# A nanobody against a bacterial isocitrate lyase/phosphoenolpyruvate mutase family protein

Our target was a bacterial protein of the isocitrate lyase/phosphoenolpyruvate mutase family.

Target sequence: MNANPFASAILSKPGLLRIPNAWDAASARRVVSAGAPLLATTSAGVSWSLGLSDGEALTATQAIQRTIEIRRVCPGTPLSVDIERGYSSSPSDVADLVDALVLAGVSSINIEDGHDTPAALASKIAAIRSRHDRSSLFINARTDVYLLGLAASGGRASEAISRALTYTDAGCDGLFVPGVTDAGEIEAIATSIAVPLNVMALPGLPGIKELEKLGVRRLTAGPGLAIAAYARCEELAGEFMSGNLNGLWAARVDFATMNA

Starting nanobody, numbered sequentially along the chain: QVQLVESGGGLVQAGGSLRLSCAASGSISGINFKGWYRQAPGKERELVAAITSSGRTIYADSVKGRFTISRDNAKNTVYLQMNSLKPEDTAVYYCNFVNNDRSGSSWGSYFYWGKGTPVTVSS

This is the structural model for those sequences.
């Protein structure tokens, strides 16, 4: 079987994979330099770097362009792209977008239901899968049940599990449930589904060893690295405005490294 | 091979109760999830209730407070007590047992489904 390298890493090796998120070419280089074996994007970080709010301000054209820039600087690292809800309600339009991403060298996508029905996302997944088999593309189906409160707090695990069945039947290779942090709920989701579970780093999330024990396969940082980077930028700018220059020379990464 | 056999379905008036049972035959060592799904005509199959090996229970919003899942590990059986039944609960109910073994270099998961037991709730 000609498994793509992104799928191979997730499906063929034991343990919990940590996959950090980048949002532009520079952050992608830094993430890979830090030892990331796989790379994922965050649409929130992409949007913020363009001066846009997260949530549907980004266009398909902008997402493709950012992907090309990231692919160019990290050509040997398997890449997963966050395409939000696919930038169209039409499954064939979403599949056209994914054709462009695969042509650009993308090995995996995250695609989400947001406020759309499970059937709407399932139709998009099926359209994508009809054009790209599992050896060419890993489809990570994201459900926003927790982030958007799409069920009462006591029923969110059950709703996520039901949606996972629908998305797996449609052809996804993984399930991403950002916002879940309760260990019992994580266990129930991880043990019920046929595909590897991805969770997002958030306050209150169980530690790495516990997540692995609960059956989580993939841990991602969501927008966390982007937020931390821009927060550090603001902190250093404030120190600069107050006359403290020392923070500028404390960085572990120098001009030559950034300019390489 | 493991076979799951559901029983206890049938026709019941709204407000009534039913108790579903799911008995496993064969070797079921390593099961870490036991659940009840249902599928109404024209609808997707949905999780109704589940119990994990640690004893954690999960319920759909639509049944919370009315349905109770329980298990008898000695008999390899899981039960669904369904109280205060509504016409909206009409569906075929499926038992599901899952063994997730993801150790080593292969992805190993075994999913066992029953054939389903129909439940009809008349108004």
């Amino acid at each position: 079987m000609n498994a793509n390298p992104f799928a191979s890493a997730i499906l063929s090796k034991p343990g919990l994979l940590r996959i950090p998120n980048a949002w532009d070419a520079a952050s992608a280089r830094r993430v890979v330099s830090a030892g990331a074996p796989l790379l994922a994007t965050t649409s929130a970080g992409v949007s913020w770097s363009l001066g846009l709010s997260d949530g549907e301000a980004l266009t398909a054209t902008q997402a493709i362009q950012r992907t090309i820039e990231i692919r160019r600087v990290c050509p040997g690292t398997p890449l997963s792209v966050d395409i939000e809800r696919g930038y169209s309600s039409s499954p064939s339009d979403v599949a056209d977008l994914v054709d462009a991403l695969v042509l650009a060298g993308v090995s995996s996508i995250n695609i989400e239901d947001g406020h759309d029905t499970p059937a709407a996302l399932a139709s998009k997944i099926a359209a994508i899968r009809s054009r790209h088999d599992r050896s060419s593309l890993f489809i990570n189906a994201r459900t926003d049940v927790y982030l958007l409160g799409l069920a009462a707090s006591g029923g969110r695990a059950s709703e996520a599990i039901s949606r996972a069945l629908t998305y797996t039947d449609a052809g996804c290779d993984g399930l991403f449930v950002p916002g879940v942090t309760d260990a019992g709920e994580i266990e129930a989701i991880a043990t019920s589904i046929a595909v590897p579970l991805n969770v997002m780093a958030l306050p209150g999330l169980p530690g790495i060893k516990e997540l692995e024990k609960l059956g989580v396969r993939r841990l991602t940082a969501g927008p966390g690295l982007a937020i931390a980077a821009y927060a550090r930028c603001e902190e250093l700018a404030g120190e600069f405005m107050s006359g403290n220059l020392n923070g500028l020379w404390a960085a572990r990464v120098d001009f030559a490294t950034m300019n390489a | 091979q493991v076979q799951l056999v559901e029983s206890g379905g049938g026709l019941v008036q709204a407000g009534g109760s039913l108790r579903l049972s799911c008995a496993a035959s064969g070797s079921i060592s390593g099961i870490n999830f036991k659940g009840w799904y249902r599928q109404a005509p024209g609808k997707e199959r949905e999780l109704v209730a589940a119990i994990t090996s640690s004893g954690r229970t999960i319920y759909a919003d639509s049944v919370k407070g009315r349905f109770t899942i329980s298990r008898d590990n000695a008999k390899n059986t899981v039960y669904l007590q369904m109280n205060s039944l509504k016409p909206e609960d009409t569906a075929v109910y499926y038992c599901n047992f899952v063994n997730n073994d993801r150790s080593g270099s292969s992805w190993g998961s075994y999913f066992y489904w029953g054939k389903g037991t129909p439940v009809t709730v008349s108004s």

Nothing here was measured in the lab: every structure and every outcome was a computed prediction.

## 1. F111->R

Let's begin in the binder's CDR3, where F111 lay against target S192, I193 and A194. One would have expected the F111->R mutant to bind more tightly than the starting design, and it became the parent sequence.

The arginine hydrogen-bonded to the backbone of target S192. That residue ends a helix, where exposed carbonyls often welcome a donor, which may explain the gain. Contacts shifted elsewhere too: binder K64 bonded to the backbone of target G154, while binder L47 lost its bond to target S158.

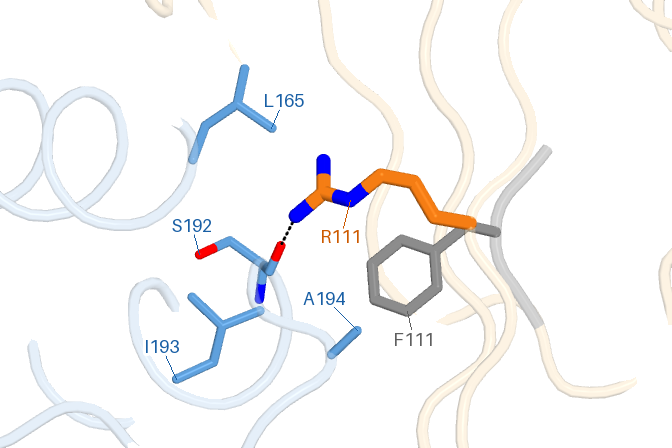
F111->R beside target S192, I193 and A194, with the old side chain gray, the new one orange and target residues blue. Throughout, dashed lines are the polar contacts of just the one model drawn; the discussion ignores those that don't recur across predictions.

## 2. T52->Y

In CDR2, binder T52 rested on target A188. Under T52->Y, the predicted interface became far weaker, so we kept the parent sequence.

The mutant had no reliable placement on the target. Threonine is compact, and there was probably no room for a large ring against this helix.

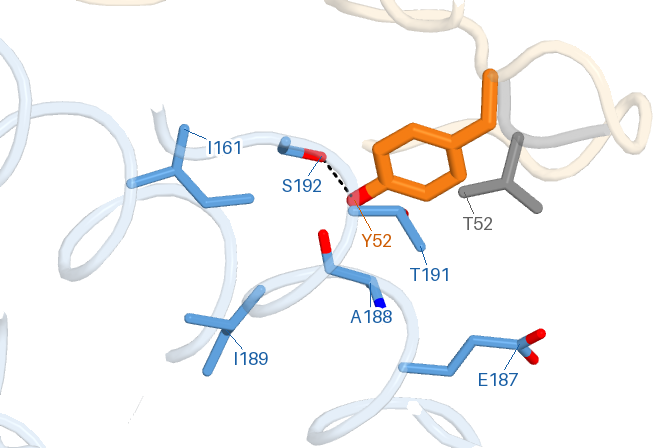
T52->Y with target E187, A188, T191 and S192.

## 3. G104->W

Binder G104, in CDR3, only grazed target P14. The computed effect of G104->W on binding was about neutral, and the substitution was left behind.

The tryptophan did find partners in target L11, S12, P196 and R217. But binder N100 lost its bond to the backbone of target T191, and binder S109 left target A194. The gains and losses may have cancelled.

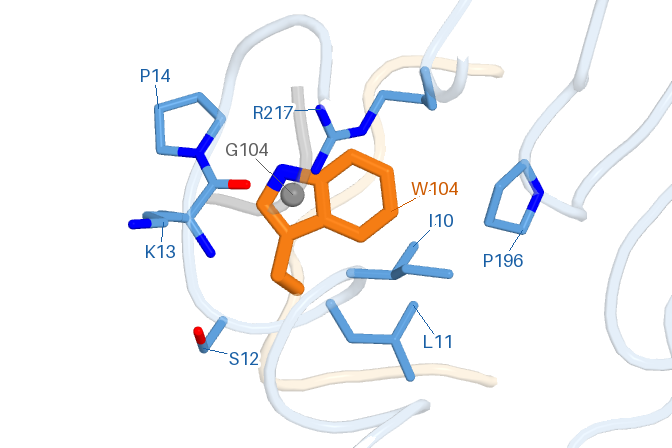
G104->W with target L11, S12, P14, P196 and R217, the old binder laid onto the new pose.

## 4. N100->F

Now consider N100 itself, which leaned on target T191 and hydrogen-bonded to its backbone. With N100->F, the binder's predicted grip loosened sharply, and the parent sequence stayed.

No dependable complex emerged. A phenyl ring cannot donate a hydrogen bond, so it plausibly covered polar backbone without satisfying it.

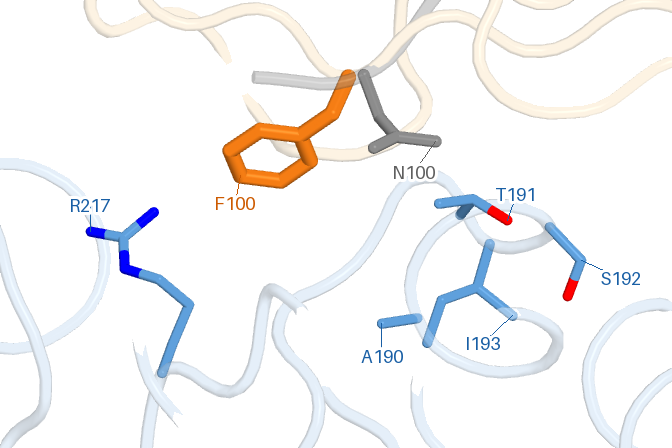
N100->F laid onto the earlier design's pose, near target A190, T191, S192 and I193.

## 5. Y59->K

Binder Y59, in CDR2, brushed target G154 and S158. The Y59->K mutant was predicted to perform on a par with the parent sequence and was not adopted.

The lysine barely reached target S158, and binder K64 lost its bond to target G154. Apparently, neither that bond nor the tyrosine mattered much.

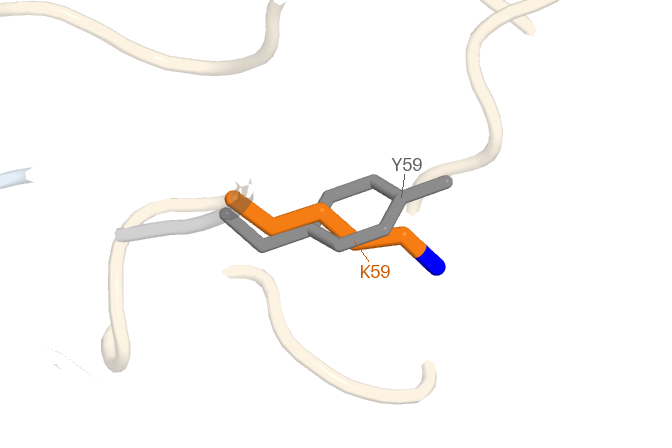
Y59->K, with no target residue close enough to be drawn.

## 6. S109->K

Back in CDR3, binder S109 sat against target A194. For S109->K, computed binding was essentially unaltered, so the serine remained.

The lysine made no lasting contact, perhaps because its flexible chain could turn toward solvent. Meanwhile, binder R56 formed salt bridges with target D182 and E185, which may have offset the loss.

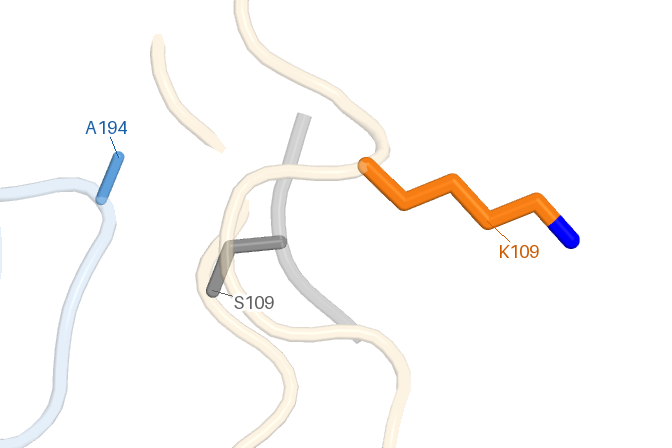
S109->K beside target A194.

## 7. I58->F

Binder I58, in CDR2, nestled against target S158 and A188, on two different helices. We would have expected I58->F to bind far more weakly than the parent sequence, which we retained.

The mutant could not be placed with confidence. Both side chains are hydrophobic, so shape was the likelier problem: a broad, flat ring may not have fitted where isoleucine did.

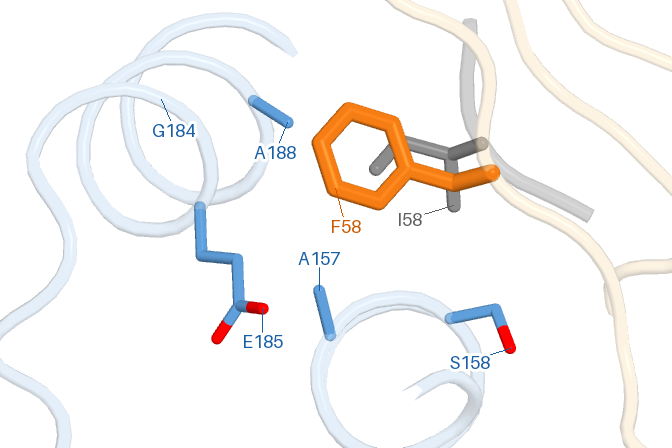
I58->F with target A157, S158, G184 and A188.

## 8. V98->Y/S103->K

Here two CDR3 residues changed together. Binder V98 lightly touched target T191, S192 and I193, while binder S103 had no steady partner. Under V98->Y/S103->K, the modelled interface weakened greatly, and neither substitution went forward.

There was no trustworthy pose to inspect. The tyrosine may have crowded the end of the target helix, but we could not separate its effect from the lysine's.

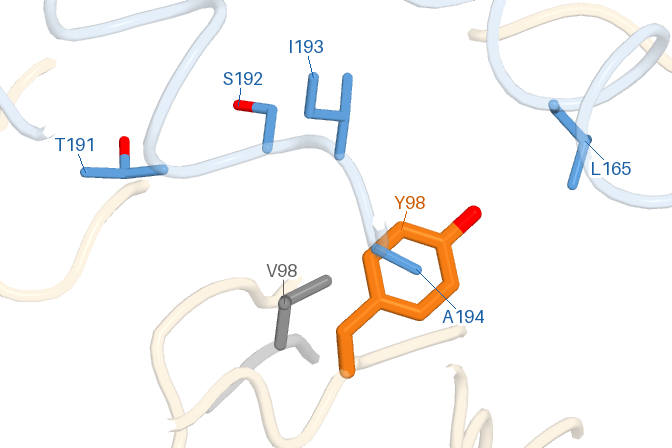
V98->Y with target L165, T191, S192, I193 and A194.

## 9. F33->Q

Over in CDR1, binder F33 pressed on target T191 and S192. The predicted effect of F33->Q on binding was negative, so the phenylalanine stayed.

The glutamine touched target S192 and even hydrogen-bonded to it. However, it gave up target T191, as did binder N32, and binder T52 and S54 lost target A188 and E187, respectively. The ring had probably helped seat both binder loops, and one new hydrogen bond did not make up for it.

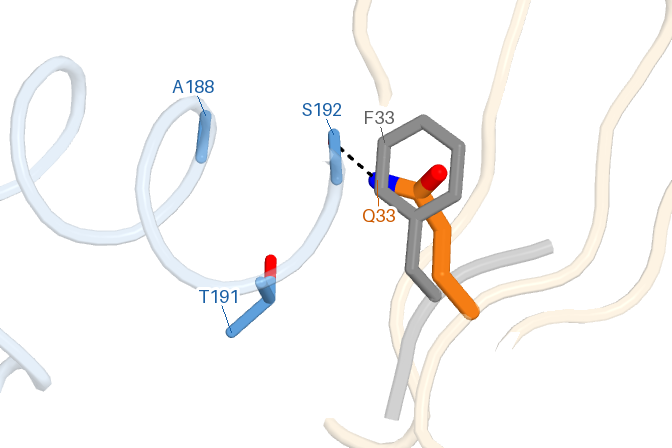
F33->Q with target A188, T191 and S192.

## 10. S54->T

Binder S54, in CDR2, hydrogen-bonded to target E187. S54->T left the predicted grip much as it was, and we continued with the parent sequence.

Threonine made the same bond. The hydroxyl seemed to be the useful part, with the extra methyl adding little.

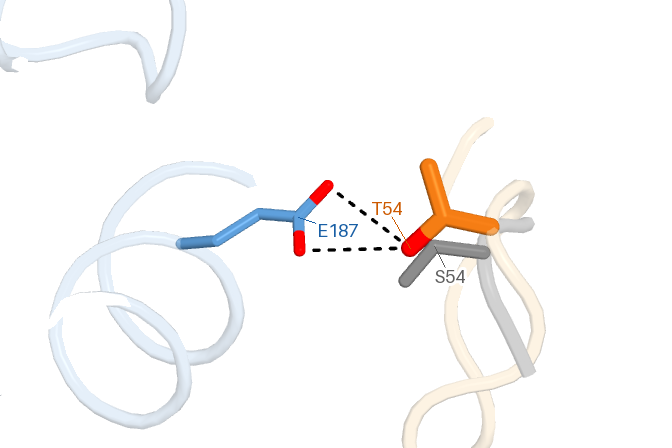
S54->T beside target E187.

## 11. S109->A

We returned to binder S109 and its contact with target A194. In the predictions, the S109->A mutant performed better than the parent sequence and replaced it.

Alanine lay against the same target residue, so the contacts alone did not explain the gain. Possibly a small nonpolar group suited the target's methyl better than a hydroxyl did.

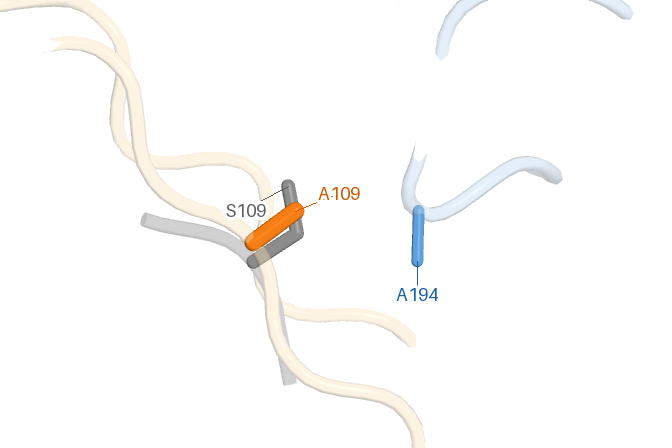
S109->A beside target A194.

## 12. F33->Y/G104->T

Binder F33 still covered target T191 and S192, and binder G104 just skimmed target P14. Computed binding for F33->Y/G104->T was much weaker, so both substitutions were dropped.

No convincing arrangement was found. The added hydroxyl may have crowded a snug site, or threonine may have strained CDR3, although tryptophan had been tolerated at 104. Neither was tested alone.

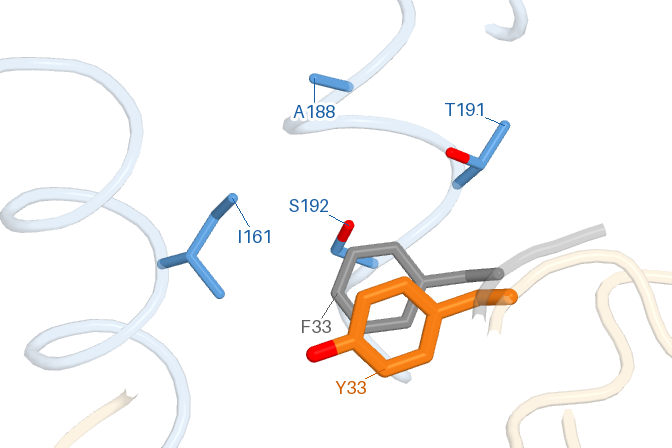
F33->Y with target I161, A188, T191 and S192.

## 13. N100->V/S105->M

By now, binder N100 bonded to the backbone of both target T191 and I193, while binder S105 only brushed target S12, K13 and P14. One would have expected N100->V/S105->M to bind far more weakly, and the parent sequence stood.

The mutant's position on the target was uncertain. Valine, like phenylalanine earlier, lacks a side-chain donor, which offered a consistent explanation, though the methionine could also have contributed.

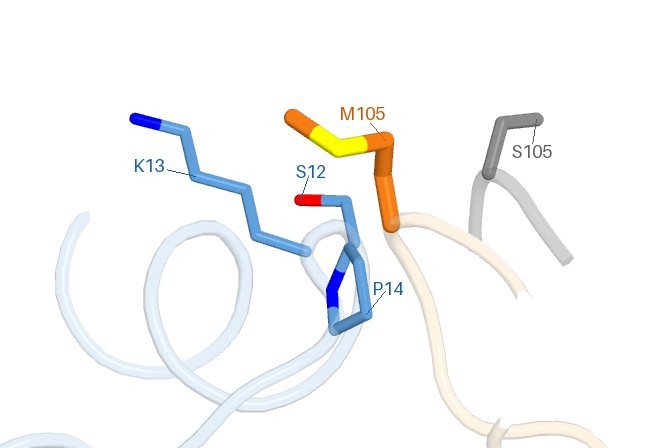
S105->M laid onto the earlier design's pose, near target S12, K13 and P14.

## 14. N100->H/D101->S

Binder N100 again started with its bonds to the backbone of target T191 and I193, and its neighbor D101 had no stable contact. Under N100->H/D101->S, the predicted interface grew stronger, and this mutant became the parent sequence.

The histidine bonded to the backbone of target A190 and I193 and rested on T191. The serine found no steady partner, and binder R102 lost its contacts with target A190 and G215. Histidine combines a ring with hydrogen bonding, which could explain the contrast with phenylalanine. Still, removing the aspartate's charge may also have mattered, so the credit belonged to the pair.

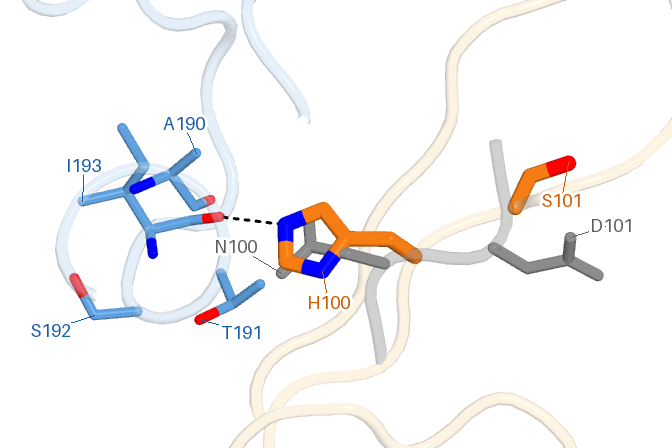
N100->H/D101->S with target A190, T191, S192 and I193.

## 15. A109->L

Binder A109 lay against target A194. The computed effect of A109->L on binding was strongly negative, and we kept the alanine.

Leucine still touched target A194, but binder H100 lost its bond to target I193, and binder W107 lost its packing on target L11. Unlike the flexible lysine, this branched side chain may have stayed wedged in the interface and displaced CDR3.

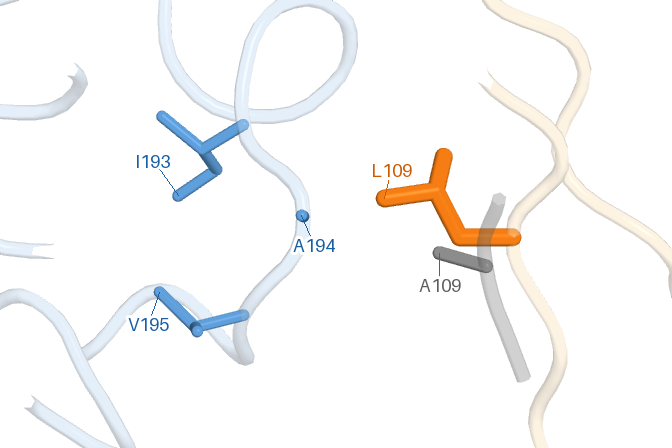
A109->L with target I193, A194 and V195.

## What this target wanted

The best design carried F111->R, S109->A and N100->H/D101->S. It was predicted to bind far better than the starting design, with a confidently modelled interface.

Final sequence: QVQLVESGGGLVQAGGSLRLSCAASGSISGINFKGWYRQAPGKERELVAAITSSGRTIYADSVKGRFTISRDNAKNTVYLQMNSLKPEDTAVYYCNFVNHSRSGSSWGAYRYWGKGTPVTVSS

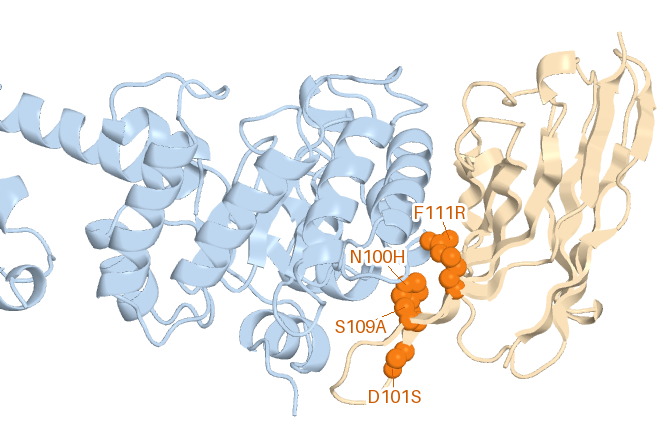
The final complex, with the target pale blue, the binder pale orange and the side chains that differ from the start as orange spheres.

So what should you take away? The predictions favored hydrogen-bond donors facing the target's backbone from A190 to I193, supplied by binder H100 (introduced with S101) and R111. Nearby, they favored a small alanine at binder 109 against target A194, and phenylalanine at binder 33 over target T191 and S192. In CDR2, they preferred the compact T52 and aliphatic I58, and accepted either serine or threonine at 54 for target E187.

Other modelled contacts were never tested by substitution. Binder W107 lay against target L11, A194, V195, P196 and R217. In the binder's framework, Y37, R45 and W113 gathered around target L165, and L47 met target S158, I161 and S162.

The predictions argued against aromatic rings at binder 52 and 58, leucine at 109, glutamine at 33 and, most likely, any purely nonpolar side chain at 100. Changes at lightly engaged 59 and 104 brought no gain on their own. Above all, they favored a close fit and well-placed backbone hydrogen bonds over added bulk.